# Fitting a minibinder to a branched chain amino acid aminotransferase

How can a small protein cover nonpolar side chains while accommodating the charges and backbone groups beside them? This is the problem posed by a site on the branched chain amino acid aminotransferase from unclassified Candidatus Bathyarchaeota. All structures and binding effects here are computed, and none has been checked by experiment.

Target: MVVPVWPFDTLLGKNNPSFRNERRFMVSSWRRVSSDALPPQAKSWANYANSQLAIREAKRCGYDNAVFLDSRGFVSEGTLACLMMVREGKVITPPVSASILESVTRGAFIEFIPDLGYPVEVRDVTRVELYASDEAFLCGTGGECTPITSVDDIKLGKEYPGPITKEIAAYYSDIVAGNVQKYKHWLTPV

Starting 66-residue minibinder: MEYVKLKFVRKFKDPGEDNYIYVDEDGYHYVANDEFIYRLNPDDPAPQYAELSDGTRVPLSSFPEQ

Here is the predicted structure of the unmutated complex.
């Protein structure tokens, strides 16, 4: 696995303006397009158009962004990134079969999070389970770890960003900076 | 008898289950289904009962484990 390398301080930390104080999300009325029904290039274009519909809906309704359900009604992903949830010390993320576009970043998170002592469960997640999360965050291209404050006005947890989310973000920052020996083979020369 | 008054917020379907969201005057949210109703993210002890808009009183369940 090769993890893309960018100016990490800009993407993951104190120099990244997308670490916003408000991460108010809604569950979109638009459903995520099934990844199994389209060839790879068409999936990318369909996902972009699908995401633009959900983003416009969210802004119109007074939210920052949106989370999708798949056609079955299970939680899928965010408009721009994969969704991960924390419940009782476990990290939970929907499977690719929940209409998620596969990404190198998602795969990396699934692999390294257990190093921190948190099991990762890849399984279908209901909308109620999303609302009941102790923490939630998005992880996407470029390694951004973006905490979610609320979904449909339901506040997630007590603290923003949540403690496990902070730990995951910090560890990923160390990995991409080359400070974690176990994952140095992921990095390409800058 | 301690109880909390709830206002309906929305209905939605999870696969195989109808769910309802309610909110109390303090902004806490609750999930109800066919079997039980519980407070989401229960930092403080919840009252033992809720009063719905029609005056019906129902017991609140413990927050379910995942």
């Amino acid at each position: 696995m090769v993890v893309p390398v960018w100016p990490f301080d800009t993407l993951l930390g104190k120099n990244n303006p997308s670490f916003r104080n408000e991460r108010r999300f809604m569950v979109s009325s638009w459903r995520r397009v099934s990844s199994d029904a389209l060839p790879p290039q068409a999936k990318s274009w369909a996902n972009y158009a699908n995401s633009q519909l959900a983003i416009r809906e969210a802004k119109r309704c007074g939210y920052d962004n949106a989370v999708f359900l798949d056609s079955r009604g299970f939680v899928s992903e965010g408009t721009l990134a994969c969704l991960m949830m924390v419940r009782e010390g476990k990290v939970i993320t929907p499977p690719v079969s929940a209409s998620i576009l596969e990404s190198v970043t998602r795969g990396a998170f699934i692999e390294f999070i257990p190093d921190l002592g948190y099991p990762v469960e890849v399984r279908d997640v209901t909308r109620v389970e999303l609302y009941a999360s102790d923490e939630a965050f998005l992880c996407g291209t470029g390694g951004e770890c973006t905490p979610i404050t609320s979904v449909d006005d339901i506040k997630l947890g007590k603290e923003y960003p949540g403690p496990i989310t902070k730990e995951i973000a910090a560890y990923y920052s160390d990995i991409v900076a080359g400070n974690v020996q176990k994952y140095k083979h992921w990095l390409t020369p800058v | 008898m301690e109880y909390v008054k709830l206002k309906f917020v929305r209905k939605f379907k999870d696969p195989g289950e109808d769910n309802y969201i309610y909110v109390d005057e303090d902004g806490y949210h609750y999930v109800a289904n066919d079997e039980f109703i519980y407070r989401l993210n229960p930092d403080d002890p919840a009252p033992q009962y809720a009063e719905l808009s029609d005056g019906t009183r129902v017991p609140l369940s413990s927050f379910p484990e995942q």

Each trial modifies the template, the best design so far. Residues belong to the binder unless marked as the target's.

## Trial 1: Leu40Ala, Asn41Glu, Glu65Arg

Q: What comes of alanine in place of Leu40, glutamate in place of Asn41 and arginine in place of Glu65?

A: The variant is predicted to bind worse, so the template stays. In the template's loops, Leu40 rests against target Tyr131, Ala132 and Ile154, Asn41 hydrogen-bonds to target Lys155's backbone, and Glu65 is peripheral. The variant's placement is uncertain, but alanine may leave that nonpolar patch underfilled.

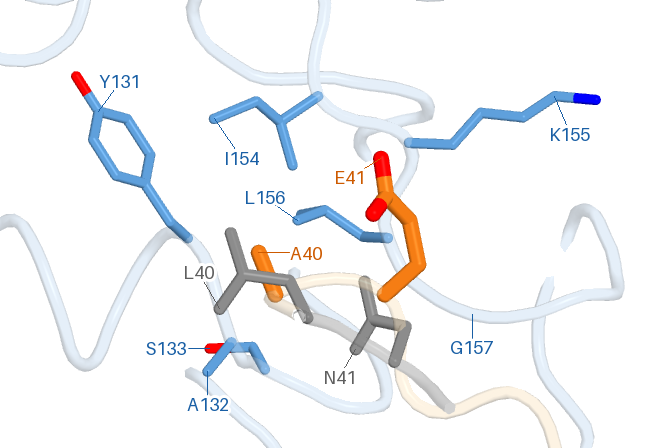
Asn41Glu and Leu40Ala near target Tyr131 and Lys155, with old side chains gray, new ones orange and target residues blue. The close-ups each come from a single predicted structure, whose polar contacts are dashed; the description keeps to bonds found in a majority of the models.

## Trial 2: Pro15Val, Tyr38Phe, Gln66Trp

Q: What about valine in place of Pro15, phenylalanine in place of Tyr38 and tryptophan in place of Gln66?

A: Predicted to bind better, this becomes the template. Loop residue Val15 keeps target Phe74 and trades target Gly73 for Thr126. Strand residue Phe38 settles against target Val128, which tyrosine only grazes. Trp66 extends beyond target Arg87 to Glu129 and Ala132. Broader packing plausibly explains the gain.

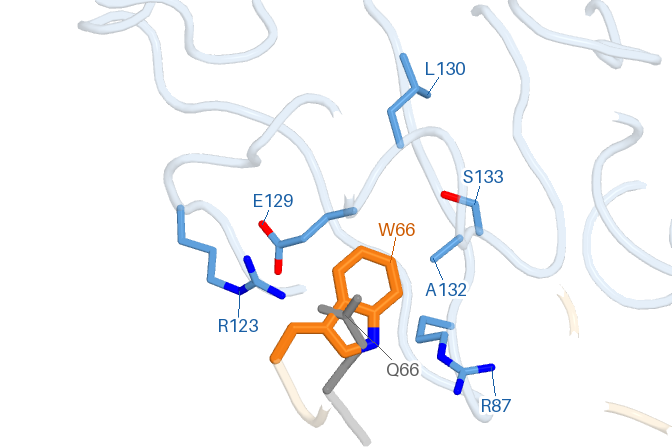
Gln66Trp near target Arg87, Glu129 and Ala132.

## Trial 3: Asp14Ser, Asn41Gln

Q: How do serine in place of Asp14 and glutamine in place of Asn41 fare?

A: They are predicted to be very damaging and are dropped. No reliable complex emerges. Asn41 only skims the target in this template, but Asp14, on the first strand, hydrogen-bonds to the backbone of target Arg127 and Val128. Serine may be too short to substitute.

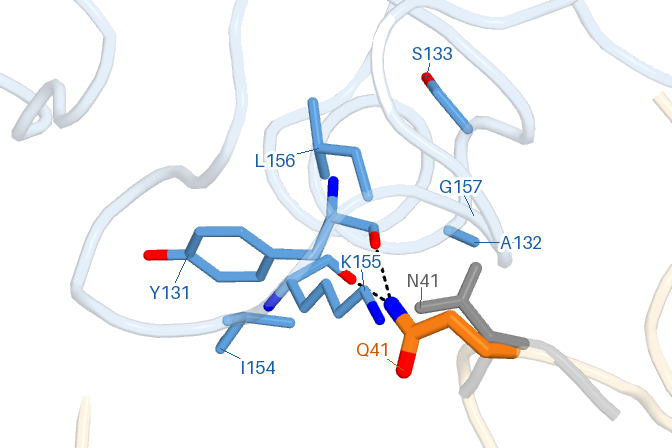
Asn41Gln near target Tyr131 and Lys155.

## Trial 4: Asn19Ala, Pro59Glu

Q: What follows from alanine in place of Asn19 and glutamate in place of Pro59?

A: The pair is predicted to be advantageous and joins the template. Asn19 brushes target Val128, and neither new strand residue touches the target consistently, so direct contacts do not explain the gain. Elsewhere, Asp44 gains a salt bridge to target Lys158, and Trp66's backbone hydrogen-bonds to target Lys90.

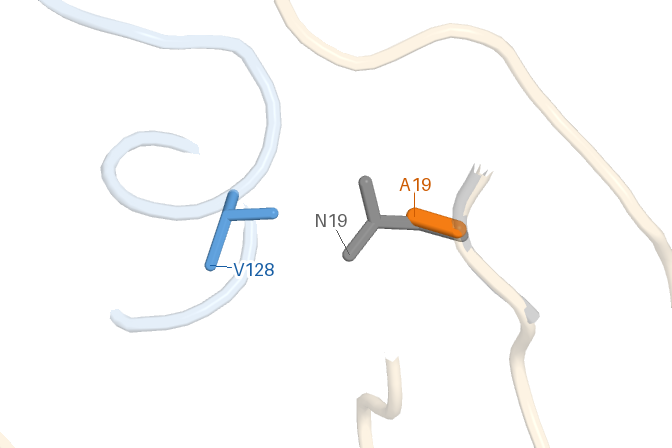
Asn19Ala near target Val128.

## Trial 5: Val15Leu, Phe38Tyr, Trp66Gln

Q: What happens with leucine in place of Val15, tyrosine in place of Phe38 and glutamine in place of Trp66?

A: Predicted binding is far worse, and the template stands. Leu15 adds contact with target Gly73, but Tyr38 loosens from target Val128 and Gln66 loses tryptophan's broad footprint. Asp14's hydrogen bonds also vanish. These losses probably outweigh the addition.

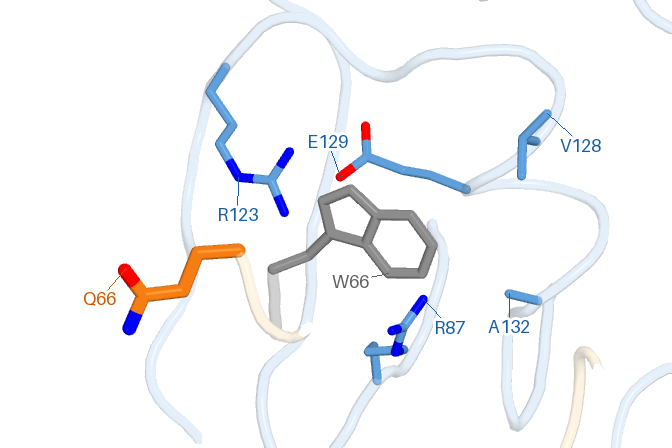
Trp66Gln near target Arg87, Glu129 and Ala132.

## Trial 6: Phe12His, Val15Lys, Phe63Ile

Q: What about histidine in place of Phe12, lysine in place of Val15 and isoleucine in place of Phe63?

A: This variant is predicted to bind far worse and is discarded. In the template, strand residue Phe12 covers target Arg127, Val128 and Tyr131, while loop residue Phe63 meets target Arg87 and Ala132. The variant cannot be placed reliably, though added polarity at 12 and 15 may disrupt packing.

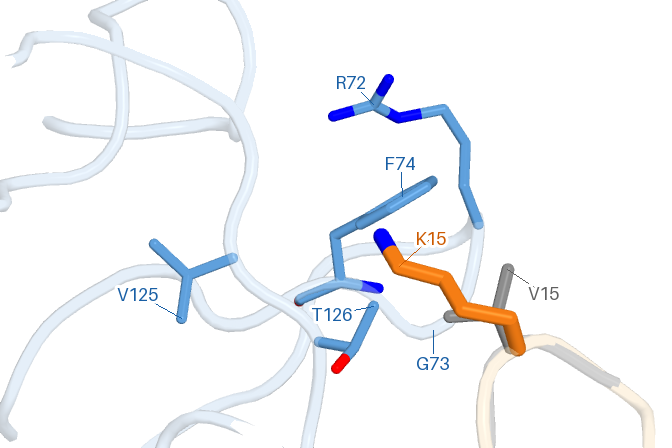
Val15Lys, overlaid on the template's pose, near target Phe74 and Thr126.

## Trial 7: Arg10Tyr, Val15Asp, Trp66Val

Q: How do tyrosine in place of Arg10, aspartate in place of Val15 and valine in place of Trp66 fare?

A: They are predicted to be severely damaging, and none is kept. The new geometry is uncertain. Tyrosine cannot reproduce strand residue Arg10's salt bridge to target Asp153, aspartate would bring charge beside target Phe74, and valine offers less surface than tryptophan.

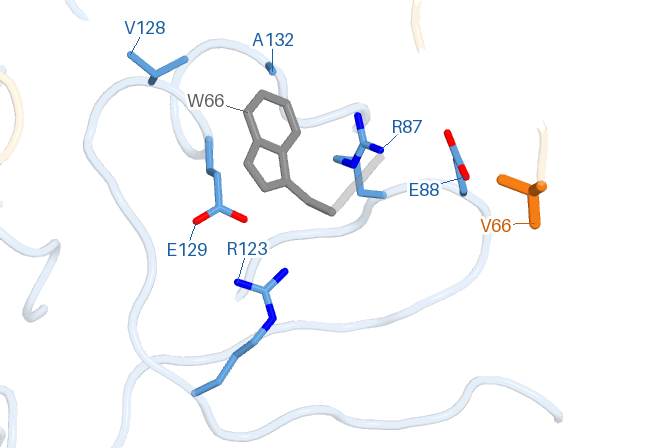
Trp66Val, overlaid on the template's pose, near target Arg87 and Glu129.

## Trial 8: Arg10Gln, Lys13Glu, His29Phe

Q: What results from glutamine in place of Arg10, glutamate in place of Lys13 and phenylalanine in place of His29?

A: Much worse binding is predicted, leaving the template unchanged. On its strands, Lys13 grazes target Arg127 and His29 lies against target Ile154. Removing positive charge near target Asp152 and Asp153 may hurt, but no dependable structure shows this.

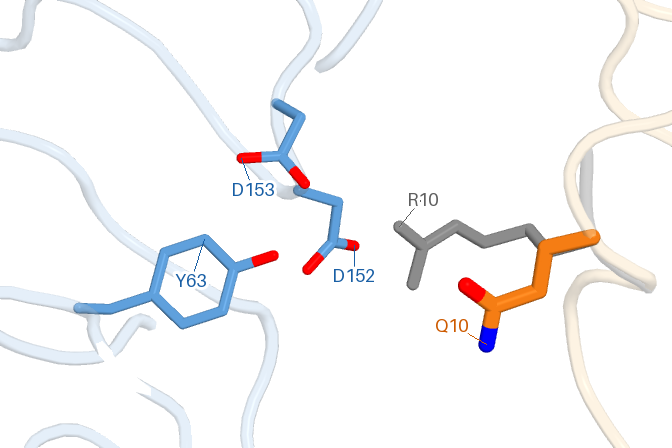
Arg10Gln, overlaid on the template's pose, near target Asp152 and Asp153.

## Trial 9: Asp14Glu, His29Pro, Glu65Arg

Q: What about glutamate in place of Asp14, proline in place of His29 and arginine in place of Glu65?

A: The set is predicted to be highly damaging and is dropped. With no trustworthy arrangement to inspect, one inference is that glutamate overshoots Asp14's backbone partners. Proline could also distort its strand.

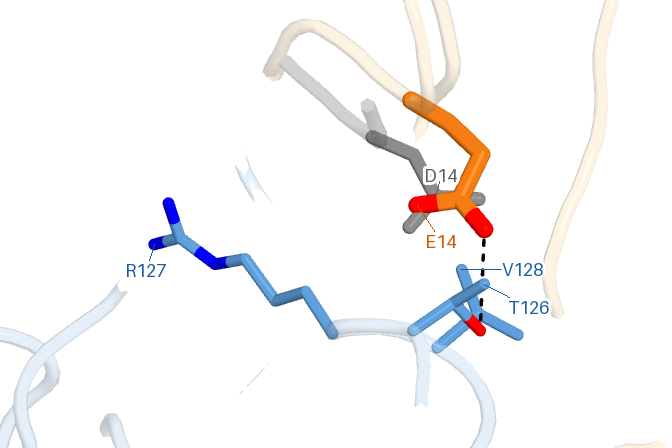
Asp14Glu near target Thr126, Arg127 and Val128.

## Trial 10: Val31Ala, Pro42Ser, Phe63Leu

Q: What comes of alanine in place of Val31, serine in place of Pro42 and leucine in place of Phe63?

A: The design is predicted to bind better and becomes the template. Strand position 31 eases off target Val128, Leu63 retains only a light touch on target Ala132, and loop position 42 still lacks lasting contact. The smaller residues may let neighbours settle: Asn41 gains a hydrogen bond to target Tyr131's backbone, and Asp43 takes over Asp44's salt bridge.

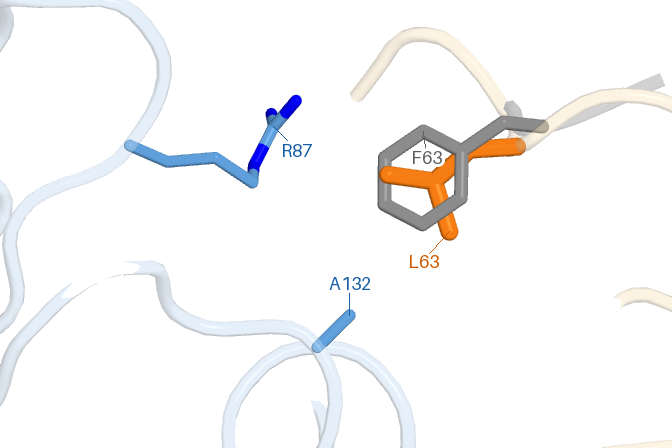
Phe63Leu near target Arg87 and Ala132.

## Trial 11: Phe12Leu, Leu40Ala, Asn41Glu

Q: How do leucine in place of Phe12, alanine in place of Leu40 and glutamate in place of Asn41 fare?

A: Binding is predicted to be far worse, so the template holds. The variant's position is unresolved. Two side chains covering target Tyr131 shrink, and glutamate lacks asparagine's hydrogen-bond donor, either of which could matter.

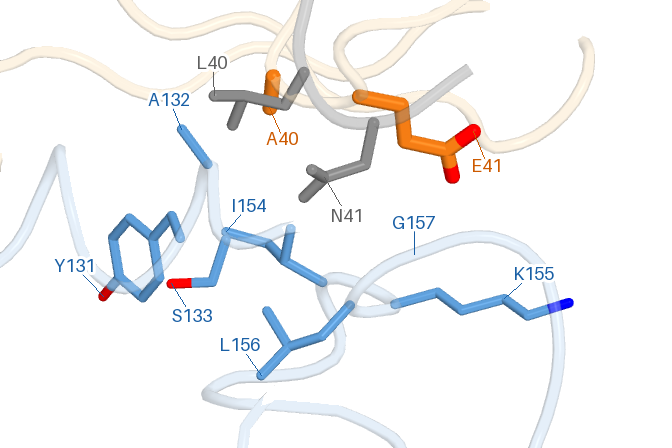
Asn41Glu and Leu40Ala, overlaid on the template's pose, near target Tyr131, Ile154 and Lys155.

## Trial 12: Phe12Glu, Ala31Leu

Q: What happens with glutamate in place of Phe12 and leucine in place of Ala31?

A: The swaps are predicted to be very damaging and are discarded. Glu12 forms a salt bridge with target Arg127, but abandons target Val128 and Tyr131 and approaches the like-charged target Asp152. Leu31 meets target Val128 while Phe38 loses it. The new ion pair apparently cannot repay these costs.

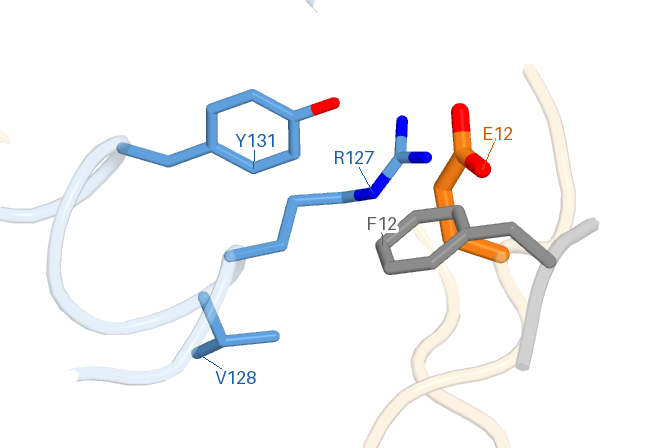
Phe12Glu near target Arg127, Val128 and Tyr131.

## Trial 13: His29Met, Asn41Leu, Trp66His

Q: What about methionine in place of His29, leucine in place of Asn41 and histidine in place of Trp66?

A: Predicted to bind far worse, this variant is set aside. Its contacts are uncertain, but leucine's side chain cannot hydrogen-bond to the target backbone, and histidine probably covers less than tryptophan.

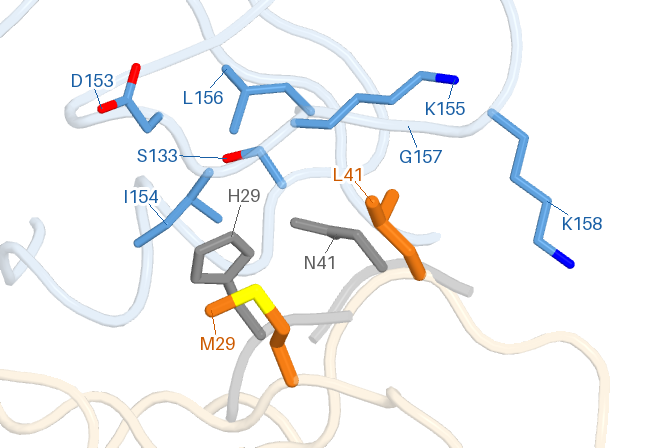
Asn41Leu and His29Met near target Ile154 and Lys155.

## Trial 14: Asp43Gly, Gln48Lys, Leu63Arg

Q: What follows from glycine in place of Asp43, lysine in place of Gln48 and arginine in place of Leu63?

A: These loop swaps are predicted to be advantageous and enter the template. Gly43 surrenders the salt bridge to target Lys158, which Asp44 recovers, while position 48 has no stable contact. Arg63 hydrogen-bonds to the backbone of target Ala132, a residue Phe38 now reaches too. These gains may offset hydrogen bonds lost by Asp14 and Asn41.

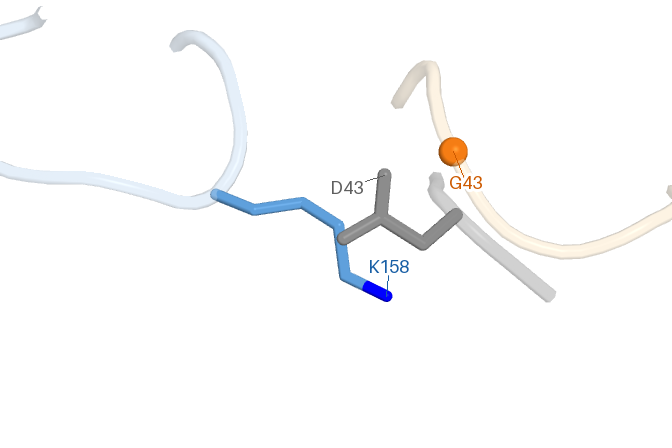
Asp43Gly near target Lys158.

## Trial 15: Phe12Leu, Leu40Gln

Q: How do leucine in place of Phe12 and glutamine in place of Leu40 fare?

A: They are predicted to be severely damaging, and the template remains. No convincing complex is modelled. Losing the aromatic ring and placing a polar amide against target Tyr131, Ala132 and Ile154 probably undermines the nonpolar centre.

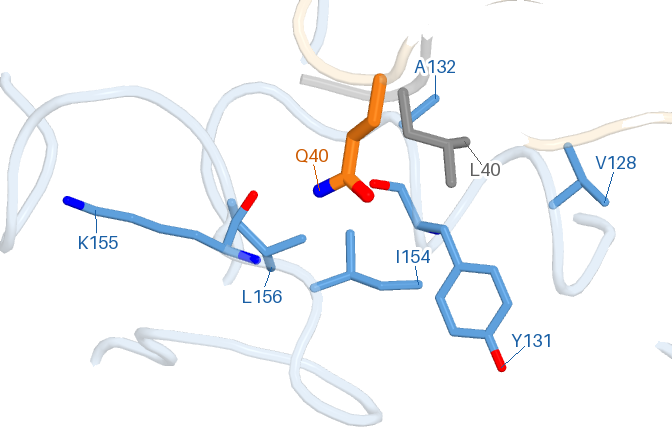
Leu40Gln, overlaid on the template's pose, near target Tyr131, Ala132 and Ile154.

## What this target wants

The best design carries the swaps from trials 2, 4, 10 and 14, and is predicted to bind far better than the start, with a confidently modelled interface.

Final design: MEYVKLKFVRKFKDVGEDAYIYVDEDGYHYAANDEFIFRLNSGDPAPKYAELSDGTRVELSSRPEW

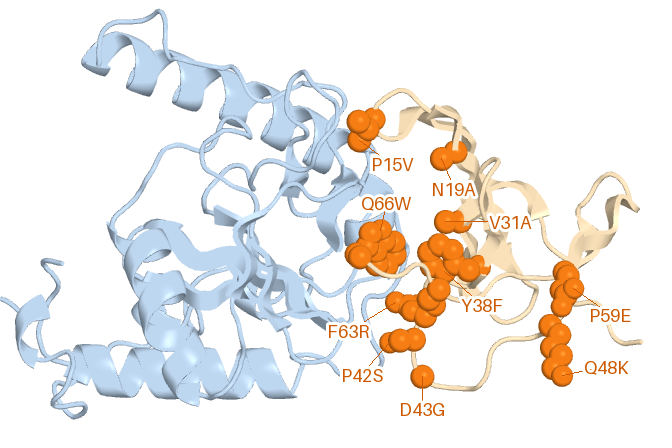
The final complex, with the target pale blue, the binder pale orange and side chains differing from the start as orange spheres.

Because the swaps come in groups, individual preferences are inferences. The predictions favor nonpolar cover over target Val128, Tyr131, Ala132 and Ile154, supplied by aromatic Phe12 and Phe38, aliphatic Ile21 and Leu40, and small Ala31, with His29 alongside. They also favor valine at 15 against target Phe74 and a large ring at 66 against target Arg87.

Around that centre, the favored polar groups are Asp14, Asn41 and Arg63 for the target backbone, Ser42 for target Asp134, Arg10 near target Asp152, and a loop carboxylate for target Lys158. The predictions argue against shrinking or adding polarity at 12, 40 or 66, putting charge at 15, and replacing Arg10, Asp14, His29 or Asn41.